# Fitting an antibody to a cyanobacterial helix-turn-helix protein

The surface this antibody covers is mostly loop: a stretch rich in prolines and charged side chains, the start of the helix that follows, and a separate loop bearing a lysine. It belongs to a helix-turn-helix domain-containing protein from Cyanobacteriota, and the binder is an Fv, a pair of heavy and light variable domains. Nothing here is measured; all structures and outcomes are computed predictions.

Target sequence: MEPNEFCRRWVDMPPDERGYYKACVKALAQATGLSERTVEGWGKDFTKRPEYVLNILRKEDIINQIRQLVLPPDAIKE

Starting design: VH: EVQLVESGGGLIQPGGSLRLSCAASGLTVSDYAMSWVRQAPGKGLEWVSVLYRRRPTQYAGSVKGRFTISRDNSKNTLYLQMNSLRAEDTAVYYCAREAVSEDNGVWGQGTTVTVSS VL: DIQMTQSPSSLSASVGDRVTITCRASQSVGYFLNWYQQKPGKAPKLLIYAADDLASGVPSRFSGSGSGTDFTLTISSLQPEDFATYYCQQTYDDSTSTFGPGTKVDIK

Predicted structure:
């Protein structure tokens, strides 16, 4: 899963607003366990990422989907 | 064709109030972050305020507490309410959708505000 | 606020010259820097967004580069219609946005 697709799914912000990139860097760093500085090294569209990141993000996407299915509705609203 | 048309500028005395309007066509103002940017005579561009879709409104420190950005979705119009006007608020005021990561920025042609005794 | 500076503040150049304008941010803005061209009495026109992406309809003689704190606008061969004032703007910070003070490009 490419970083941009992961962010479109899991960053709850319009992609064309200021602050979307900062939120993406934080979400990708959290998902991969890498530093924000490392993620910023992937370029503005994150296409310069190492190949191993794709599998990590695919697994994190699945984990996030599972979290949505098991969370109480009130917790999701918060 | 996307257009932004500002209006409501004029001559006002210090301490006065004025409301600027920005009528949009080809763009729905409630769908996007919308901004006001001003330019004093012979000076550079100064960002004034942004109205986000869902995040808190933001103001430049120089106008905070005096200016209020808002929108009317039924009229597809952005507003800037300017209170306690000062001479340094004299400028051309542009409404804009700012480009960030896409080629989707739009600027109006501006409306002139003159604050003078 | 992120402060933006531009260099030079003004320059004179001839048609055909290569022109380079720099913009510096007081802290990193990543890739989120725009360049605008403004002619007297007109609204600013977007040239470059996201540091190096050319806006639609902008001639290929314009290019942008840089990331973080240091950014450059280059005009590879100056044309008569390019005499204007050029502004950078950071679009990184979601609380405030800031413009550089401008660079005026005059005919020599």
């Amino acid at each position: 899963m490419e970083p941009n697709e992961f962010c479109r799914r899991w960053v709850d912000m319009p992609p064309d607003e200021r602050g979307y990139y900062k939120a993406c860097v934080k979400a990708l760093a959290q998902a991969t366990g890498l530093s924000e500085r490392t993620v910023e090294g992937w370029g503005k569209d994150f296409t310069k990422r190492p190949e191993y990141v794709l599998n990590i993000l695919r697994k994190e996407d699945i984990i996030n989907q599972i979290r949505q299915l098991v969370l109480p509705p009130d917790a999701i609203k918060e | 064709e996307v257009q932004l048309v500002e209006s409501g500028g004029g001559l006002i005395q210090p301490g006065g109030s004025l409301r600027l309007s920005c009528a949009a066509s080809g763009l729905t103002v409630s769908d996007y972050a919308m901004s006001w940017v001003r330019q004093a005579p012979g000076k550079g561009l100064e960002w004034v305020s942004v109205l986000y879709r869902r995040r808190p409104t933001q103001y430049a420190g120089s106008v905070k507490g005096r200016f209020t950005i808002s929108r009317d979705n039924s009229k597809n119009t952005l507003y800037l309410q300017m209170n306690s006007l000062r001479a340094e608020d004299t400028a051309v005021y542009y409404c804009a959708r700012e480009a960030v990561s896409e080629d989707n920025g739009v600027w109006g042609q501006g409306t002139t505000v003159t604050v003078s005794s | 606020d992120i402060q933006m500076t531009q260099s030079p503040s003004s320059l004179s150049a001839s048609v055909g010259d290569r022109v380079t304008i720099t913009c510096r941010a007081s802290q990193s803005v990543g890739y989120f820097l725009n360049w605008y061209q403004q002619k007297p009495g007109k609204a600013p026109k977007l040239l470059i967004y996201a540091a190096d992406d050319l806006a639609s309809g902008v001639p290929s003689r314009f290019s942008g580069s840089g990331s973080g704190t240091d950014f450059t606008l280059t005009i590879s061969s100056l044309q008569p219609e390019d005499f204007a004032t050029y502004y950078c703007q950071q679009t990184y910070d979601d609380s405030t946005s800031t413009f550089g003070p401008g660079t005026k490009v005059d005919i020599k």

Numbering runs sequentially along each chain and follows no antibody scheme. Binder residues are marked heavy or light, and all others belong to the target. Each trial mutates the parent, meaning the best design so far, and is compared with it. Mutations carry forward only when a variant becomes the new parent.

## The target loop around Glu17 and Arg18

Trial 1. Heavy Arg53, in CDR-H2, rests against Pro14 and makes a backbone hydrogen bond to Glu17. What does heavy Arg53→Thr do?

Prediction: It comes out ahead and becomes the parent. Threonine keeps the backbone bond and adds a side-chain hydrogen bond to Glu17, while heavy Arg54 takes over the contact with Pro14. A short polar side chain seems well placed to hold this glutamate.

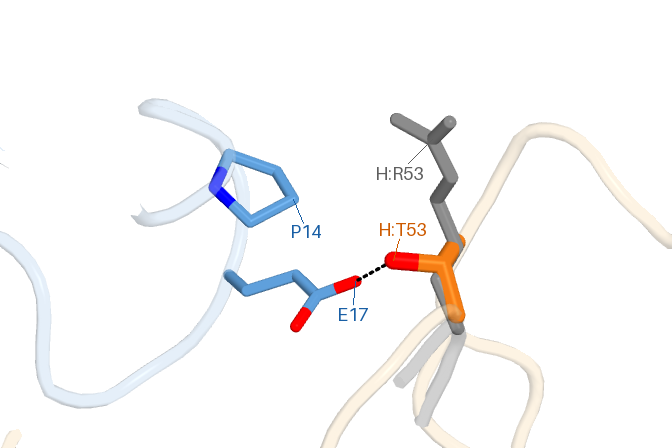
Heavy Arg53→Thr beside Pro14 and Glu17, with the old side chain in gray, the new one in orange and target residues in blue. Dashes in these pictures mark polar contacts in a single prediction; a bond that most other predictions lack is treated as absent in the text.

Trial 2. Light Ser97, in CDR-L3, lies against Arg18. How does light Ser97→Pro fare?

Prediction: The predicted loss is large. Proline still touches Arg18, but light Asp94 and light Thr96 lose their packing and backbone bond to it, respectively, and light Asp93 loses its salt bridge to Lys22. Proline's constrained backbone probably reshapes the loop.

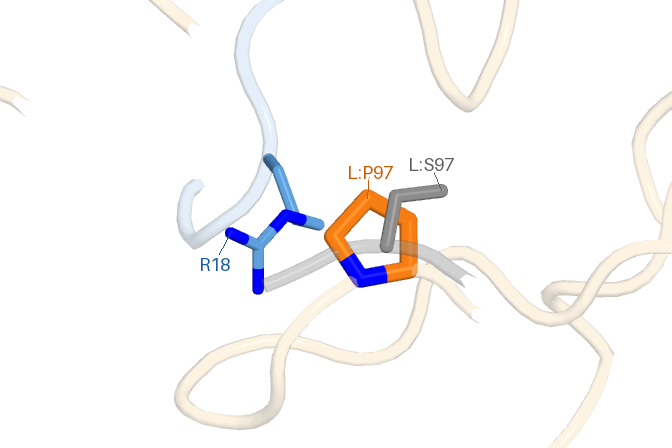
Light Ser97→Pro with target Arg18.

Trial 3. In the same loop, light Thr91 presses on Arg18, and light Thr96 holds it through a backbone hydrogen bond. What follows from light Thr91→Tyr + light Thr96→Gln?

Prediction: The predicted effect is negative. Both new residues keep those interactions, while heavy Arg54 leaves Pro14. Larger side chains may crowd the site, but the contacts offer no clear explanation, and neither mutation can be singled out.

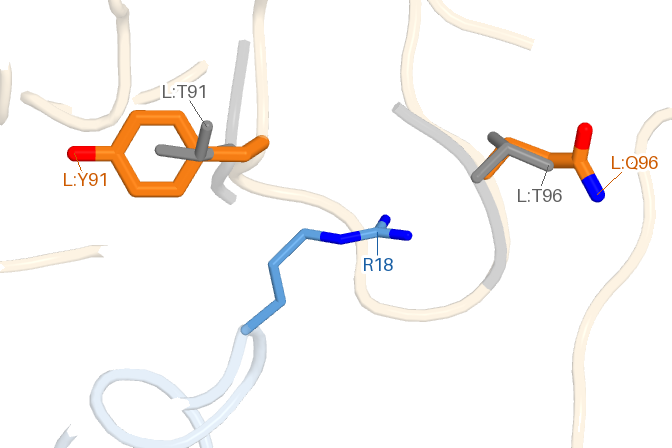
Light Thr91→Tyr + light Thr96→Gln around target Arg18.

## Lys44 and the acidic pair Asp16 and Glu17

Trial 4. Light Ala50, in CDR-L2, makes a backbone hydrogen bond to Lys44. What happens with light Ala50→Phe?

Prediction: This variant comes out behind. The bond survives and the ring settles against Lys44, but heavy Glu102 now sits near the similarly charged Asp16, and heavy Arg54 loses Pro14. Accommodating the ring may shift the binder at a cost elsewhere.

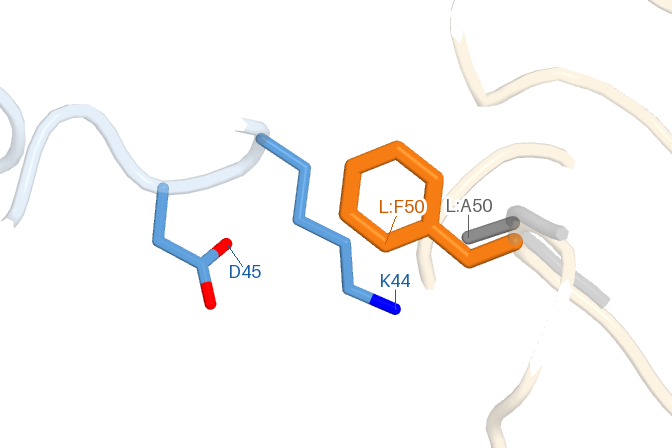
Light Ala50→Phe with target Lys44 and Asp45.

Trial 5. Heavy Ala33, in CDR-H1, sits against Glu17, and light Ala50 has its backbone bond to Lys44. What is the effect of heavy Ala33→His + light Ala50→Glu?

Prediction: The pair is predicted to weaken binding greatly. The binder cannot be placed reliably, so there are no new contacts to interpret. Histidine might be too bulky beside Glu17, but either mutation could be responsible.

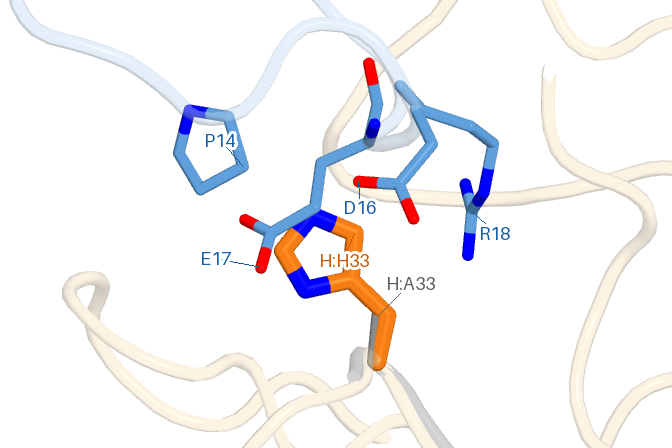
Heavy Ala33→His, overlaid on the parent's pose, with target Pro14, Asp16, Glu17 and Arg18.

Trial 6. Heavy Glu102, in CDR-H3, has no consistent contact with the target. What does heavy Glu102→Tyr bring?

Prediction: The variant is about level with the parent, which stays. Tyrosine lies against Pro15 and Asp16, and heavy Asn104 gains a hydrogen bond to Asp16. These added contacts do not explain the unchanged result.

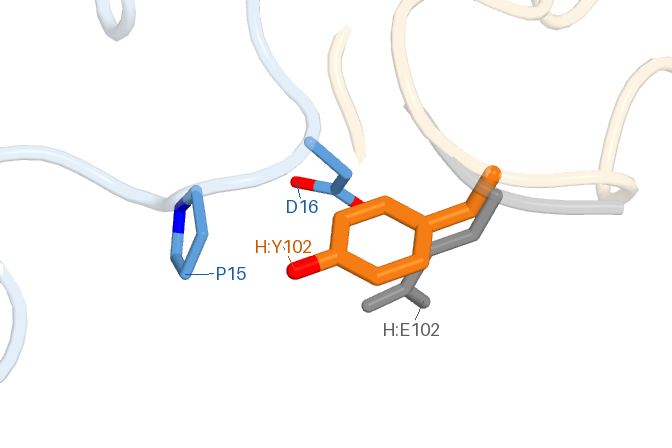
Heavy Glu102→Tyr with target Pro15 and Asp16.

Trial 7. Heavy Tyr32, in CDR-H1, only grazes Asp16. How does heavy Tyr32→Phe compare?

Prediction: The predicted effect is about neutral, and the mutation is not kept. Phenylalanine makes the same faint contact, suggesting that the tyrosine hydroxyl contributes little.

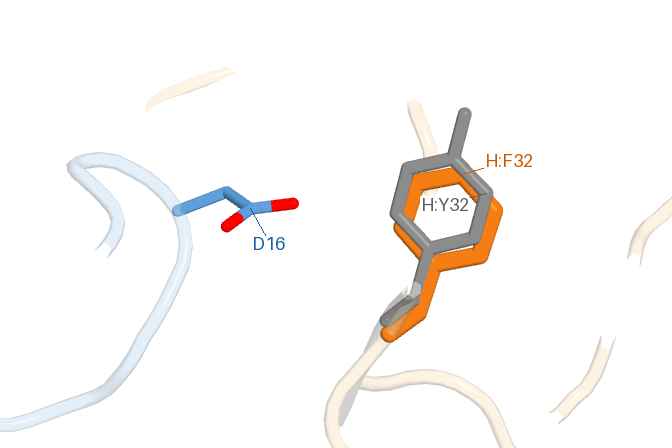
Heavy Tyr32→Phe near target Asp16.

## The surface facing the light chain

Trial 8. Light Ser28, in CDR-L1, makes no lasting contact with the target. What comes of light Ser28→Arg?

Prediction: A predicted gain makes this the new parent. Arginine forms a salt bridge with Glu40 and lies along Arg37, despite their shared positive charge. At Arg18, a hydrogen bond from heavy Tyr52 appears and the backbone bond from light Thr96 disappears. The long side chain reaches a new helical patch, where the salt bridge and packing probably outweigh the repulsion.

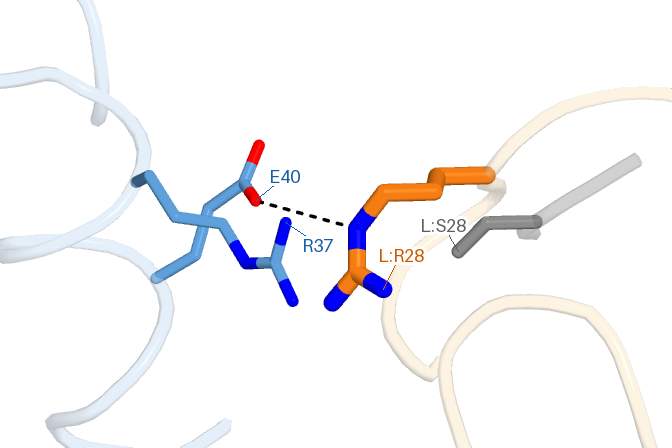
Light Ser28→Arg with target Arg37 and Glu40.

Trial 9. Light Phe32, in CDR-L1, leans on Tyr21, while light Ala50 bonds to Lys44 through its backbone. How does light Phe32→Val + light Ala50→Phe turn out?

Prediction: The pair comes out ahead, and both mutations join the parent. Valine still touches Tyr21, and the new phenylalanine adds packing on Lys44 to the backbone bond. Heavy Trp47, heavy Val50 and heavy Tyr52 close around Arg18, although heavy Glu98 loses its salt bridge there and heavy Arg54 leaves Pro14.

Light Ala50→Phe alone is a predicted loss in trial 4, so its context matters. The smaller valine may make room for the ring, but valine is never tried alone, and this parent also carries light Arg28.

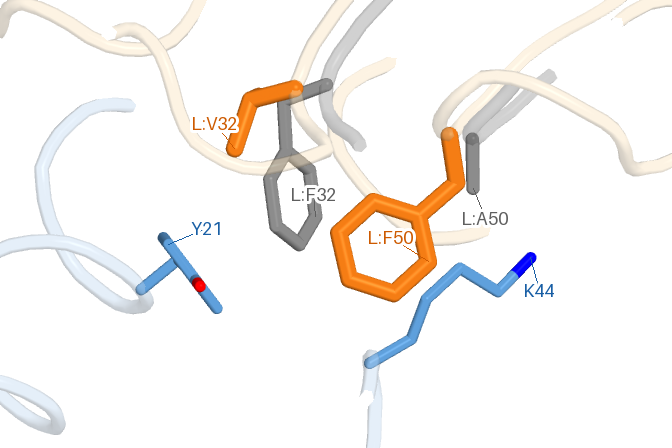
Light Phe32→Val + light Ala50→Phe with target Tyr21 and Lys44.

Trial 10. Light Phe50 now covers Lys44. Light Tyr92, in CDR-L3, spans Tyr21 and Lys22 and shares a backbone hydrogen bond with Gly19. What does light Phe50→Ser + light Tyr92→Lys do?

Prediction: The variant falls far behind. The backbone bonds at both positions persist, but serine gives up the packing on Lys44, and lysine rests only on Lys22. Light Tyr31 also loses Tyr21. Lost aromatic packing and a positive charge beside Lys22 are both plausible causes.

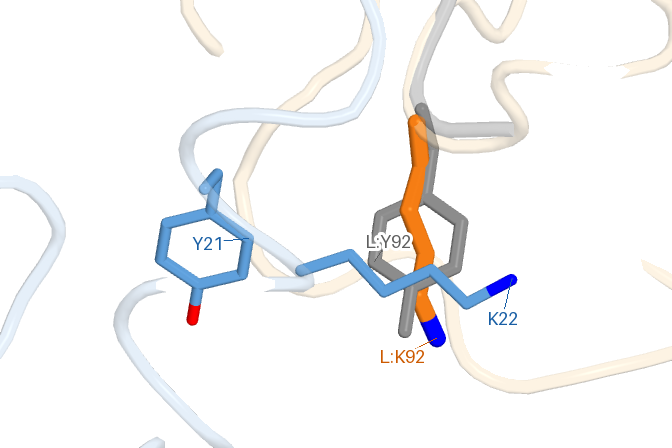
Light Tyr92→Lys with target Tyr21 and Lys22.

Trial 11. Light Arg28 engages Arg37 and Glu40, and light Asp94, in CDR-L3, lies against Arg18. What is the result of light Arg28→Ser + light Asp94→Thr?

Prediction: Together they are predicted to weaken binding. Serine offers Glu40 a hydrogen bond in place of the salt bridge, and threonine merely brushes Arg18 and Gly19. Heavy Thr53 loses its backbone bond to Glu17 and heavy Arg55 its salt bridge, which new CDR-H3 contacts with Asp16 and Arg18 apparently cannot offset. The result agrees with trial 8, though both mutations may contribute.

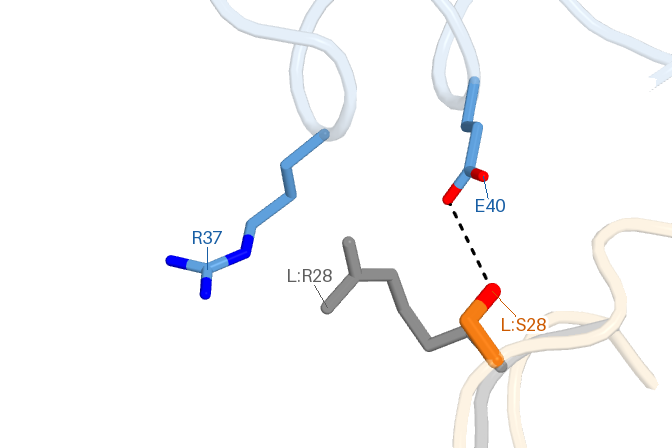
Light Arg28→Ser with target Arg37 and Glu40.

Trial 12. Light Gly30, in CDR-L1, scarcely reaches Tyr21, and light Asp53, in CDR-L2, forms a salt bridge with Lys44. How does light Gly30→Ser + light Asp53→Thr fare?

Prediction: The predicted effect is negative. Serine touches Tyr21 and hydrogen-bonds to it, while threonine holds Lys44 with only a hydrogen bond. Among other shifts, light Tyr92 loses its backbone bond with Gly19. Giving up the charge pair may cost more than serine adds, or replacing glycine may itself disturb the fit.

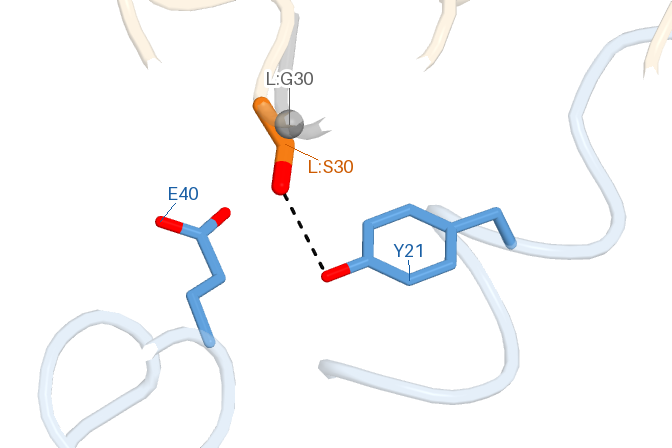
Light Gly30→Ser with target Tyr21 and Glu40.

## The pocket around Arg18

Trial 13. Heavy Glu98, in CDR-H3, makes only glancing contact with Arg18 in this parent. What happens with heavy Glu98→Arg?

Prediction: There is a large predicted loss, and no dependable bound arrangement emerges. The glutamate pairs with Arg18 in several related designs, so an arginine here probably repels or crowds that target residue. A faint contact does not mean a position is free to change.

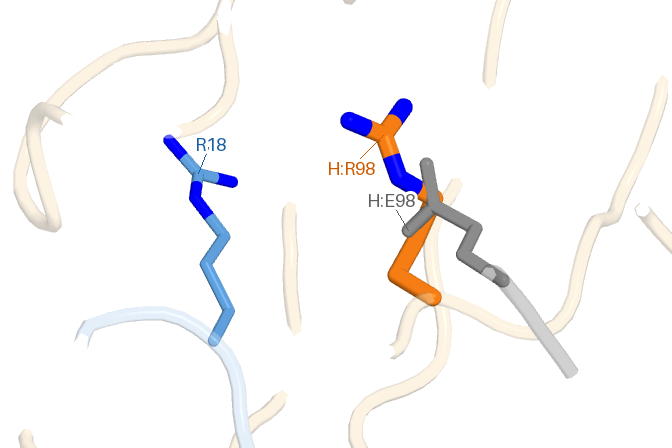
Heavy Glu98→Arg with target Arg18.

Trial 14. Heavy Tyr52, in CDR-H2, lies across Glu17 and Arg18 and hydrogen-bonds to the latter. What follows from heavy Tyr52→Asp?

Prediction: It comes out behind. Aspartate loses those contacts and puts a negative charge near Glu17. Heavy Arg54 gains a salt bridge to Glu17, but heavy Ala33, heavy Trp47 and heavy Thr53 all lose contacts. The missing ring and charge repulsion likely unsettle the pocket.

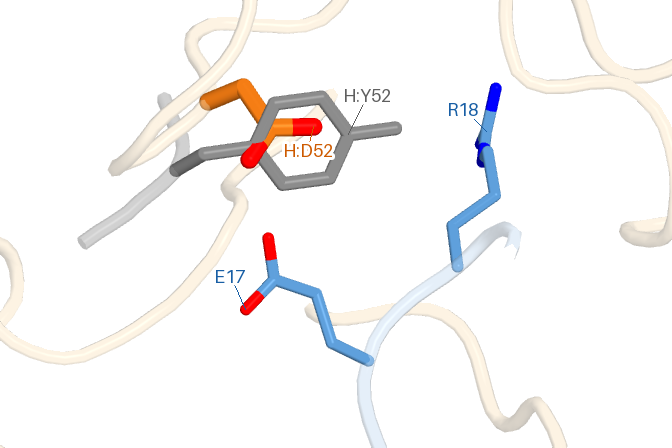
Heavy Tyr52→Asp with target Glu17 and Arg18.

## The flanks of the site

Trial 15. Heavy Arg54, in CDR-H2, forms a salt bridge with Asp12. How does heavy Arg54→Lys compare?

Prediction: Predicted binding is essentially unchanged, and the parent stays. Lysine finds no stable partner on the target, which suggests that the Asp12 salt bridge adds little.

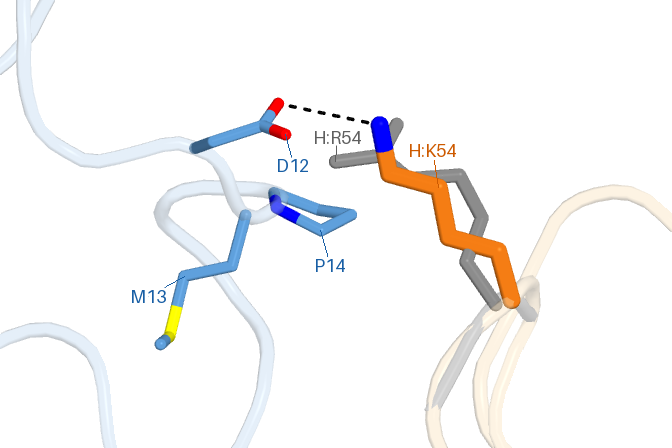
Heavy Arg54→Lys with target Asp12, Met13 and Pro14.

Trial 16. Light Arg28 pairs with Glu40 while resting against the positively charged Arg37. What does light Arg28→Trp do?

Prediction: The result is a predicted loss. Tryptophan touches Glu40 and hydrogen-bonds to it, but the salt bridge and the Arg37 contact are gone. Heavy Glu98 regains its bridge to Arg18 without making up the difference. Charge and reach seem to matter more here than bulk.

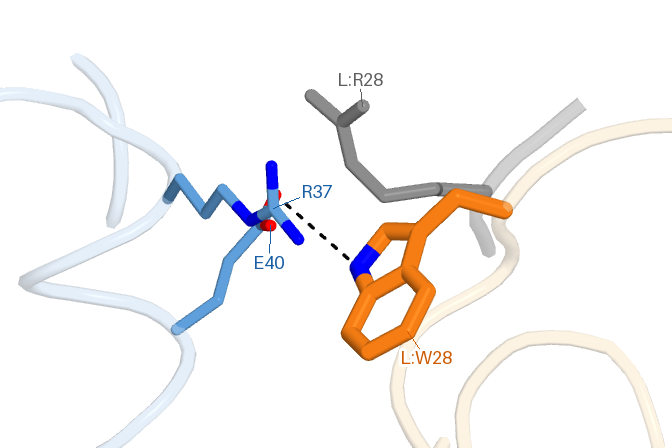
Light Arg28→Trp with target Arg37 and Glu40.

Trial 17. Heavy Arg55, in CDR-H2, touches Met13, forms a salt bridge with Glu17 and hydrogen-bonds to the Arg18 backbone. Light Tyr31, in CDR-L1, covers Tyr21, Gly43 and Lys44. What comes of heavy Arg55→Trp + light Tyr31→Gln?

Prediction: The predicted effect is strongly negative. Tryptophan keeps only the Met13 contact, and glutamine just skims the surface that tyrosine covers. Light Arg28 also loses its packing on Arg37, and light Tyr92 its bond with Gly19. Both chains probably lose grip, though each mutation's share is unknown.

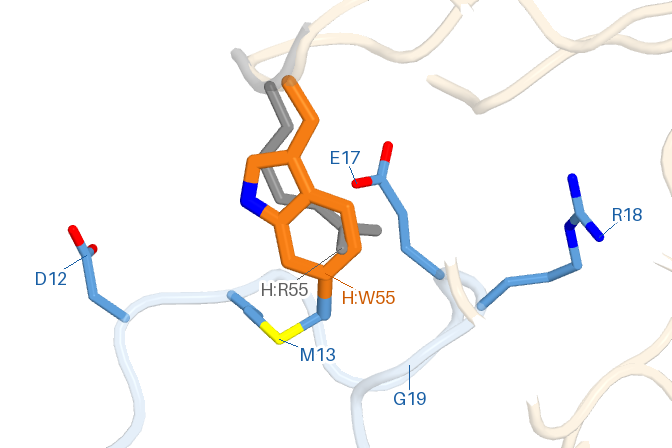
Heavy Arg55→Trp with target Asp12, Met13, Glu17, Arg18 and Gly19.

## The whole interface

The best design is the one from trial 9, carrying heavy Arg53→Thr + light Ser28→Arg + light Phe32→Val + light Ala50→Phe. It comes out far ahead of the starting design in the prediction, and its interface is modelled with confidence.

Final design: VH: EVQLVESGGGLIQPGGSLRLSCAASGLTVSDYAMSWVRQAPGKGLEWVSVLYTRRPTQYAGSVKGRFTISRDNSKNTLYLQMNSLRAEDTAVYYCAREAVSEDNGVWGQGTTVTVSS VL: DIQMTQSPSSLSASVGDRVTITCRASQRVGYVLNWYQQKPGKAPKLLIYFADDLASGVPSRFSGSGSGTDFTLTISSLQPEDFATYYCQQTYDDSTSTFGPGTKVDIK

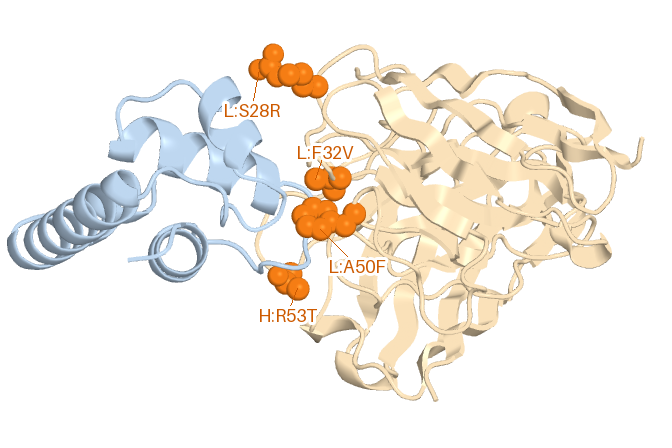
The final complex, with the target in pale blue, the binder in pale orange and side chains that differ from the start as orange spheres.

What does this target want from a binder? Around Glu17 and Arg18, the predictions favor a short hydrogen-bonding side chain at heavy 53 and an aromatic tyrosine at heavy 52. They also favor keeping the small heavy Ala33 and the positive heavy Arg55, though that evidence comes from paired mutations.

On the light chain, the predictions favor a long, positive side chain at light 28 to reach Glu40. Over Tyr21, Lys22 and Lys44, the preferred arrangement has rings at light 31 and light 92, an acid at light 53, and light Phe50 together with the smaller light Val32. These preferences also rest on paired mutations.

The predictions argue against proline at light 97, arginine at heavy 98, aspartate at heavy 52, and enlarging light 91 and light 96 together. Heavy 32, heavy 54 and heavy 102 tolerate the replacements tried, so the predictions leave more freedom there than in the residues enclosing Glu17 and Arg18.